User: The target is a TNase-like domain-containing protein: MYEYNAKLIRIVDGDTLDAMIDIGFDVWVKKRIRLAGINAPESRTRDLEEKKLGLKAKSRLAEVLDEANNEFRIISHGVGKYGRCLGEIFIGDVSVNSQLLEEGIVRKYK

The starting antibody Fv, numbered sequentially along each chain (H: heavy, L: light, target residues unprefixed), is: VH: EVQLVESGGGLVQPGGSLRLSCAASGFDIDDGSMHWVRQAPGKGLEWVASILVGFDKTYYADSVKGRFTISADTSKNTAYLQMNSLRAEDTAVYYCARFYFLKLDYWGQGTLVTVSS VL: DIQMTQSPSSLSASVGDRVTITCRASQRLRQKNGLAWYQQKPGKAPKLLIYSASKLASGVPSRFSGSRSGTDFTLTISSLQPEDFATYYCQQYQFGSPWTFGQGTKVEIK

This is the structural model for those sequences.
Amino acid sequence: MYEYNAKLIRIVDGDTLDAMIDIGFDVWVKKRIRLAGINAPESRTRDLEEKKLGLKAKSRLAEVLDEANNEFRIISHGVGKYGRCLGEIFIGDVSVNSQLLEEGIVRKYK
Amino acid sequence: EVQLVESGGGLVQPGGSLRLSCAASGFDIDDGSMHWVRQAPGKGLEWVASILVGFDKTYYADSVKGRFTISADTSKNTAYLQMNSLRAEDTAVYYCARFYFLKLDYWGQGTLVTVSS
Amino acid sequence: DIQMTQSPSSLSASVGDRVTITCRASQRLRQKNGLAWYQQKPGKAPKLLIYSASKLASGVPSRFSGSRSGTDFTLTISSLQPEDFATYYCQQYQFGSPWTFGQGTKVEIK
């Protein structure tokens, strides 16, 4: 498992964000991170009820990261053919992926 | 139109058992967590148990550990509370509630459990 | 276990009064805003008023507000209305541990 320091660029969705990842030697790479094991409601859908929940999930993820000055660690599970990093993100010893599940914001990826 | 309907309450002798059901409609119990909260006559609210469905994560109040088991059947969209070794102090109205997006937003109307000789 | 101590246990007030109820956690909360307030009338299920320490639940009048200072949480009713005579409970929800309610505060007509 590869573990890296990261800084948030933007929240894309309740389970997806863009970040600068510190890969060492003063080299930072921009990656879109998909949060492993979870599924947020879609924030960009015509289904108004799903869209409302998706926007709340997106907002909550933003709040969680903002409390940590938008800094976190990522454990990468790999990079897909579209360049997305699949991973679990941490603030201290707390998994943000797990926190969002416990909060009822996201559901388990099936 | 989220709904939670509790059932299975009744009169039982000390040492007996009951199983409570919480039938959910209007949402999937796999979203968020399901909870049981009880209230003894004339007393305050007491959280009893919760389940984060799909992760087999369950939590219990100390007062019921080892005697009560919370479970869920996603095919029936129903949560359960198996209550064994019942005591007089377990007498209460039992509510089920859903925890979703940081809140216990929907509650059932409750089912009465009376433990008496 | 985290104990929640409400104060006062009861109070008498008139319509239009400002009412303040406090709830103290026995220790600092890991999820610092993991606190809710409920209203309950006789023979009815509890009704959510405030979640995440300060966020107003859907359909709840703006005269209700919540705040946190350290381990002290406050519910305020800015101008008491006839329908607000009820019992109020705080409840902590720390993930990974048992949840607990305060013992309740009965608000009665003076």

All structures and effects on binding are computed estimates, untested by experiment.

Is the variant with H:D30S, H:D31K and L:R30K predicted to bind more tightly or loosely than the starting reference?

Advisor: Far more loosely, by prediction. In the reference, H:D30 forms salt bridges with R107 and K110, H:D31 pairs with R107, and L:R30 grazes V94. The variant cannot be placed reliably on the target. Removing acids and adding lysine beside a basic patch may be responsible, but no mutation is isolated.

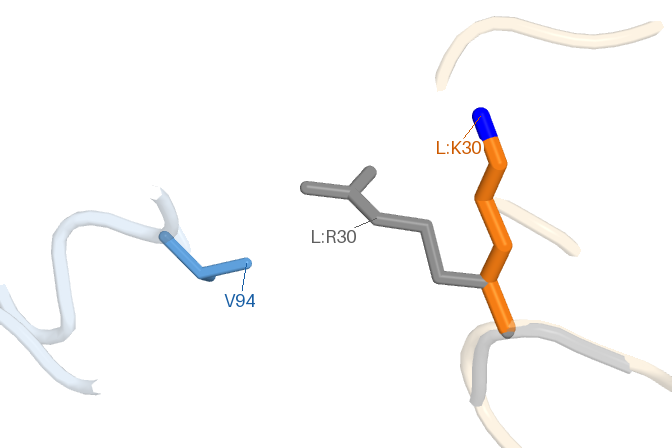
L:R30K near V94, overlaid on the reference pose, with the old side chain gray, the new one orange and target residues blue. Here and below, any dashes link polar atoms that lie close in one sampled model; the discussion ignores those that don't recur across predictions.

User: Is a variant with H:L52K and H:F99N likely to gain or lose affinity?

Advisor: It is likely to lose a great deal. H:L52 lightly touches L101 and E102, while H:F99 rests against E103. The variant has no dependable modeled pose, so its contacts cannot explain the loss.

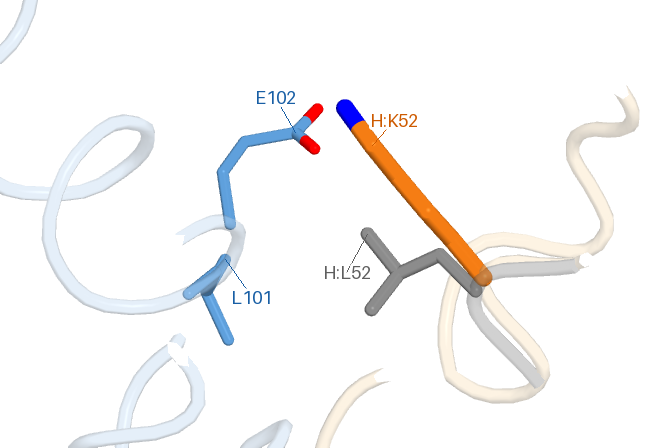
H:L52K near L101 and E102, overlaid on the reference pose.

User: How would binding shift with H:F55N?

Advisor: It would probably strengthen, making this the reference. The phenylalanine lies against L101 and K108, which asparagine only brushes, and H:D30 loses its salt bridge with R107. A small polar residue may suit this spot, but the contacts do not explain the gain.

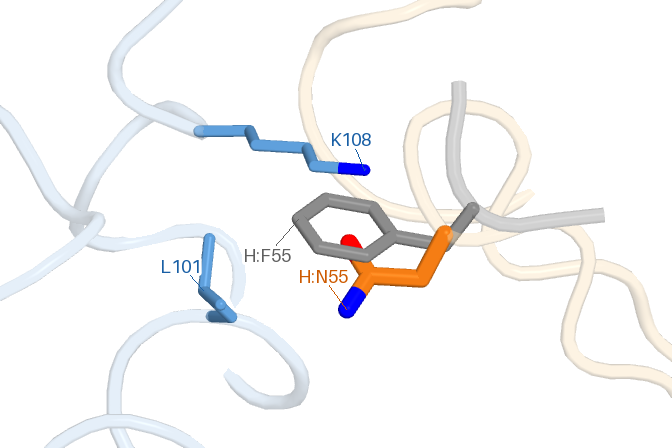
H:F55N beside L101 and K108.

User: True or false: H:D31N, H:L52I and L:Q31N together would boost predicted affinity.

Advisor: True, predicted affinity rises, and all three carry forward. H:N31 packs against R107 in place of a salt bridge, H:I52 keeps leucine's contacts with L101 and E102, and L:N31 just reaches E67, where glutamine had no steady partner.

Elsewhere, H:S33 gains packing and hydrogen bonds to the E102 backbone. That may offset the hydrogen bonds lost from H:Y59 to E102, H:F101 to G104 and H:L102 to E103, though no single mutation can be credited.

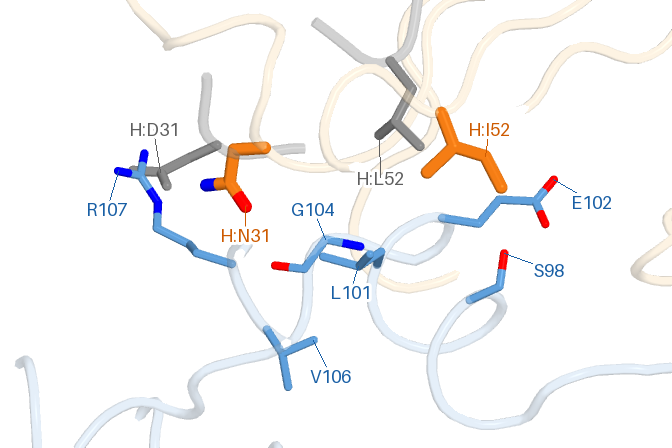
H:L52I and H:D31N with L101, E102 and R107.

User: Does H:F99N alone impair modeled binding?

Advisor: Yes, modeled binding is severely impaired. The ring packs against E102 and E103, whereas asparagine hydrogen-bonds to the E102 backbone. L:F95 also loses its packing with E103, and H:D28 its salt bridge with R107. Glutamates have nonpolar stems, and covering them with a broad ring seems worth more than the new hydrogen bond.

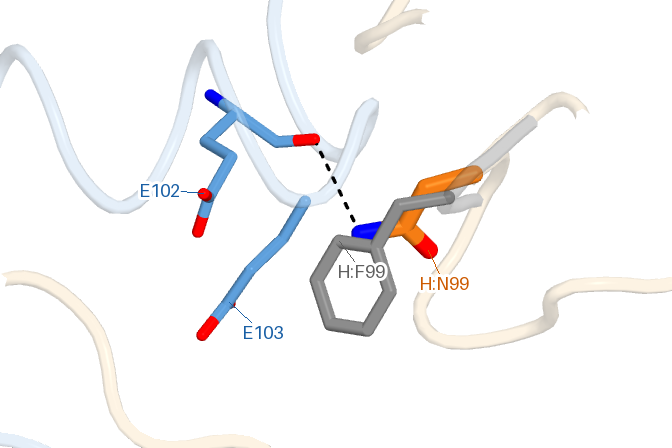
H:F99N beside E102 and E103.

User: Tell me whether L:F95L improves predicted affinity.

Advisor: No, predicted affinity drops. Phenylalanine contacts Q99, E102 and E103, while leucine sits against V94, S98 and Q99. H:K57 gains a salt bridge with E88, and H:D28 loses its own with R107. These mixed changes leave the cause unclear.

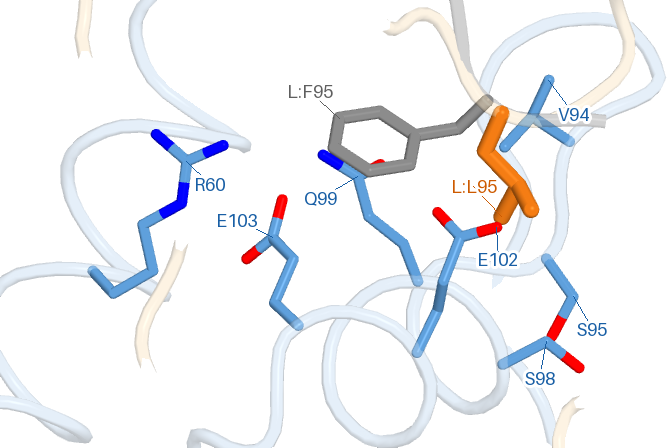
L:F95L among V94, S98, Q99, E102 and E103.

User: Relative to the reference, should H:F101E with L:F95P give a tighter or looser binder?

Advisor: Tighter, by prediction, and this becomes the reference. H:F101 lies against L53, K56, G104 and I105; glutamate trades that packing for a salt bridge with K56 and keeps the backbone hydrogen bond to E103. L:P95 retains Q99 and exchanges E102 and E103 for V94.

H:L102 regains its backbone bond to E103, while H:D28 and H:N31 lose their hold on R107. Charge pairing and a loop stiffened by proline could each help, but their effects are not separated.

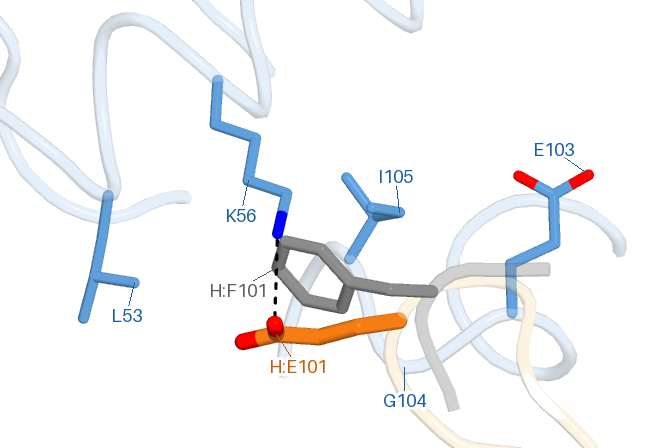
H:F101E with L53, K56, E103, G104 and I105.

User: Assess whether H:G32W with L:P95L is likely to gain or lose affinity.

Advisor: It is likely to lose heavily. H:G32 sits at the edge of L101, E102 and G104, and L:P95 rests on V94 and Q99. No trustworthy pose emerges for the variant. Tryptophan may crowd the site, and leucine may loosen the light-chain loop.

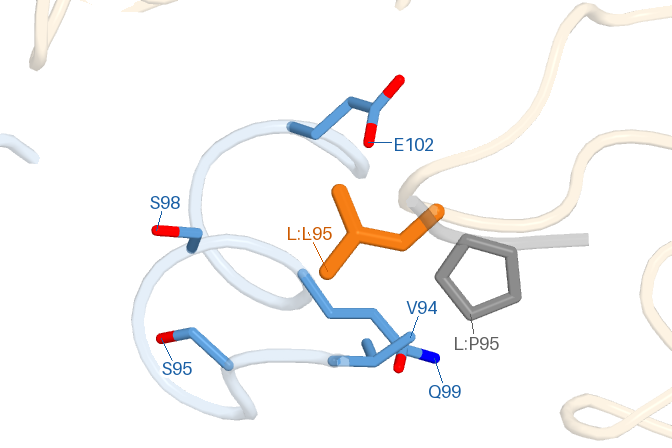
L:P95L near V94, S98 and Q99.

User: How would binding shift with H:G32K, H:F99N and H:E101D?

Advisor: It would likely weaken sharply. H:K32 grazes only G104, H:N99 again swaps ring packing for a hydrogen bond to E102, and H:D101 preserves the K56 salt bridge. The backbone bonds from H:S33 to E102 and H:L102 to E103 disappear. H:F99N is a plausible cause given its earlier result alone, though the others may contribute.

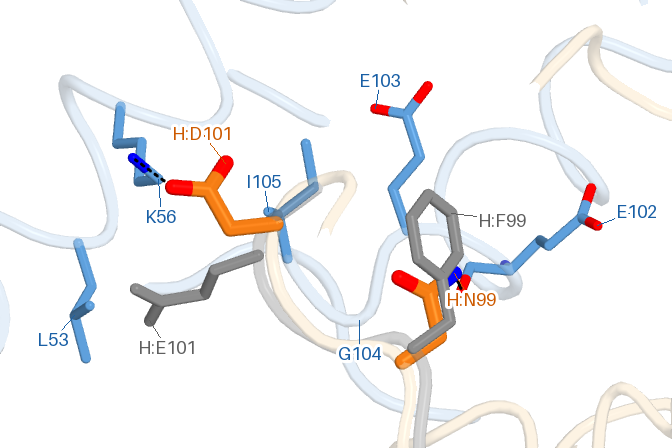
H:E101D and H:F99N with K56, E102 and E103.

User: True or false: L:R30L would boost predicted affinity.

Advisor: False; predicted affinity stays about level, and the reference stands. Arginine leans on I91, whereas leucine leans on V94, and L:K32 picks up contact with E67. One peripheral contact appears to substitute for another.

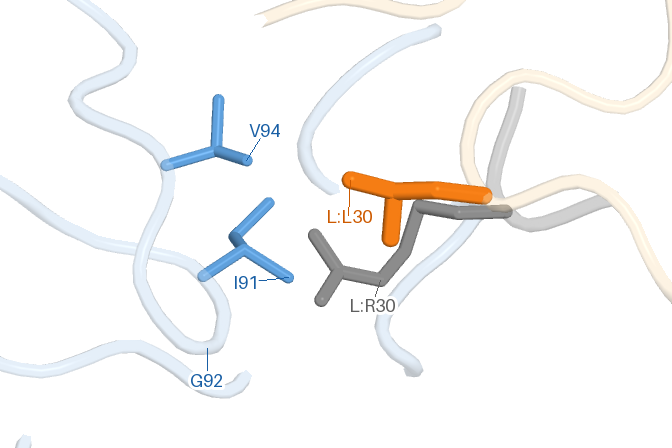
L:R30L near I91, G92 and V94.

User: Do H:S50E and H:G54D impair modeled binding?

Advisor: Yes, modeled binding suffers greatly. H:S50 only skims E102, as H:G54 does K108, and the variant's placement is uncertain. A new acid could repel E102, or replacing glycine could strain the loop.

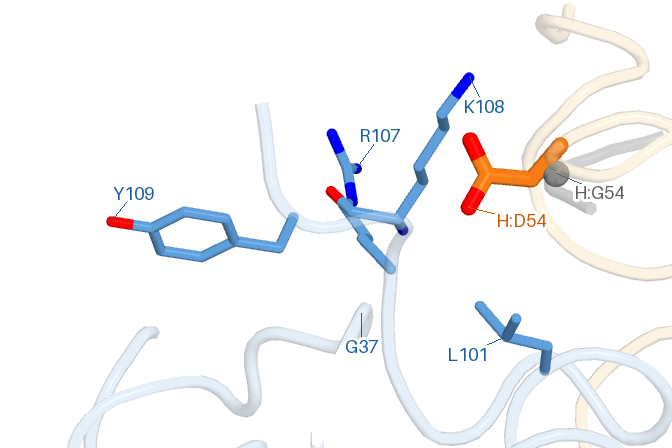
H:G54D near L101, R107 and K108, overlaid on the reference pose.

User: Tell me whether H:G32R, H:F99K and L:N31H improve predicted affinity.

Advisor: No, predicted affinity falls steeply. The mutations remove the ring on E102 and E103, enlarge the glycine near L101, and alter a residue brushing R60, E67 and E103. Without a reliable pose the new contacts are unknown, but positive charge near these glutamates is apparently not enough.

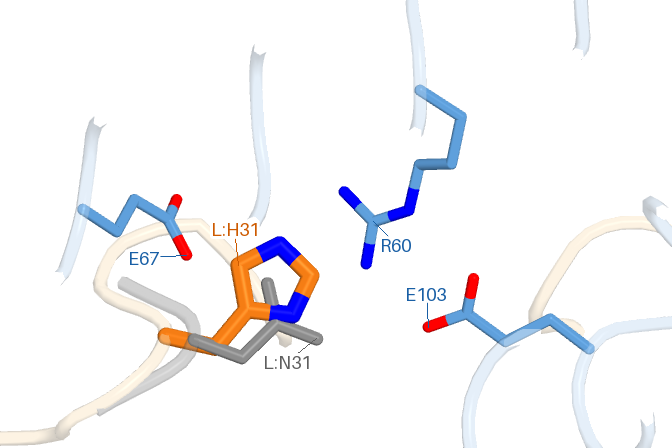
L:N31H near R60, E67 and E103, overlaid on the reference pose.

User: Should H:S33G, H:G54L and L:W99K give a tighter or looser binder than the reference?

Advisor: Much looser, by prediction. H:L54 now packs against L101, R107 and K108, and L:K99 forms a salt bridge with E102, where their predecessors made only glancing contact. However, H:G33 gives up serine's hydrogen bonds and packing with E102. H:F99 also slips off E103, and H:L102 loses its R60 packing and E103 backbone bond. These central losses seem to outweigh the additions.

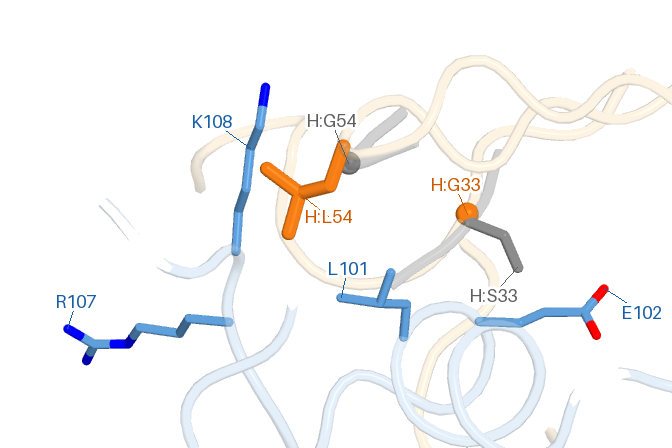
H:G54L and H:S33G with L101, E102, R107 and K108.

User: Is H:G32A likely to gain or lose affinity?

Advisor: Likely neither; affinity probably holds, and the reference keeps glycine. Light contact with L101, E102 and G104 narrows to L101. H:S33 loses its backbone-to-backbone bond with E102, while the L:G96 backbone gains a bond to that residue, perhaps compensating. There appears to be room for a methyl group.

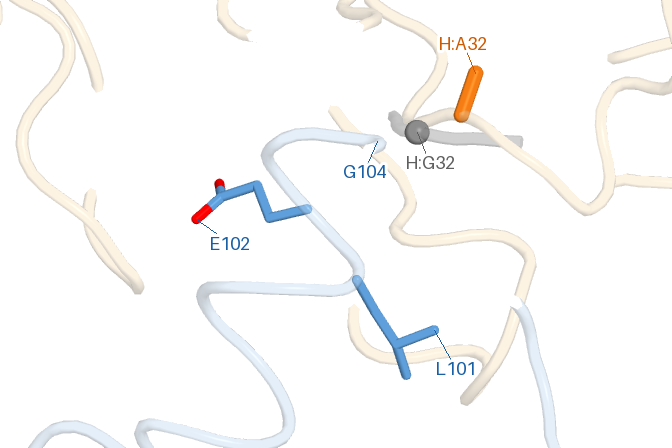
H:G32A beside L101, E102 and G104.

User: How would binding shift with L:N31T?

Advisor: It would probably stay much the same, so the reference is unchanged. Both side chains skim R60 and E67, with threonine approaching Q99 instead of E103, and H:N31 regains packing with R107. Such faint contact may leave little to choose between small polar residues.

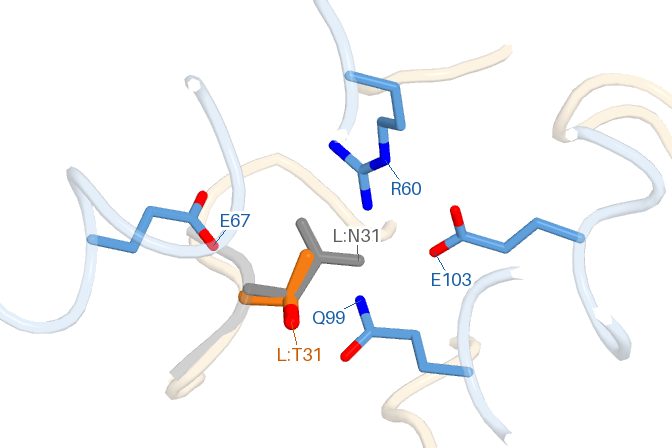
L:N31T among R60, E67, Q99 and E103.

User: Which design is best overall, and what does this target want from a binder?

Advisor: The best carries H:D31N, H:L52I, H:F55N, H:F101E, L:Q31N and L:F95P, and is predicted to bind far better than the start: VH: EVQLVESGGGLVQPGGSLRLSCAASGFDIDNGSMHWVRQAPGKGLEWVASIIVGNDKTYYADSVKGRFTISADTSKNTAYLQMNSLRAEDTAVYYCARFYELKLDYWGQGTLVTVSS VL: DIQMTQSPSSLSASVGDRVTITCRASQRLRNKNGLAWYQQKPGKAPKLLIYSASKLASGVPSRFSGSRSGTDFTLTISSLQPEDFATYYCQQYQPGSPWTFGQGTKVEIK

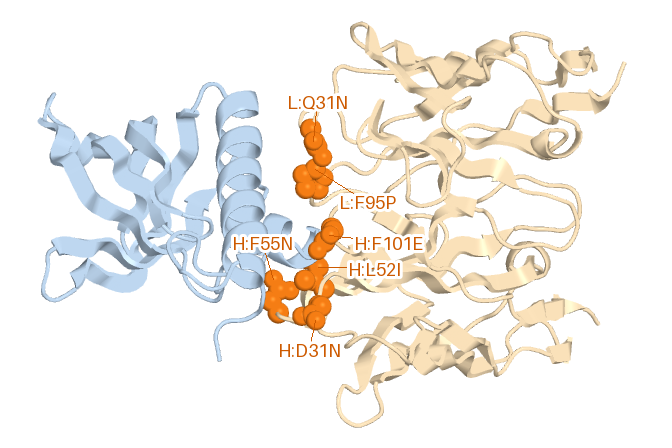
The final complex, with the target pale blue, the binder pale orange and side chains that differ from the start as orange spheres.

The predictions favor an interface centered on L101 through G104, held by nonpolar packing and hydrogen bonds to the target's backbone. Aromatic H:F99, covering E102 and E103, has the clearest support. Around it, H:S33 bonds to the E102 backbone, H:I52 meets L101 and E102, H:Y100 rests on G104, and H:L102 contacts R60 and bonds to the E103 backbone.

Farther out, they favor polar H:N55, which in the final model hydrogen-bonds to S98 and lies against L101. They also favor acidic H:E101 facing K56 together with compact L:P95 on V94 and Q99, a gain shown only for the pair. L:R30 and L:N31 tolerate the single mutations tried.

The predictions argue against asparagine at H:99 and leucine at L:95. Less certainly, because the evidence comes from combined mutations, they discourage bulky residues at H:32, removing the H:S33 side chain, and adding charges around E102.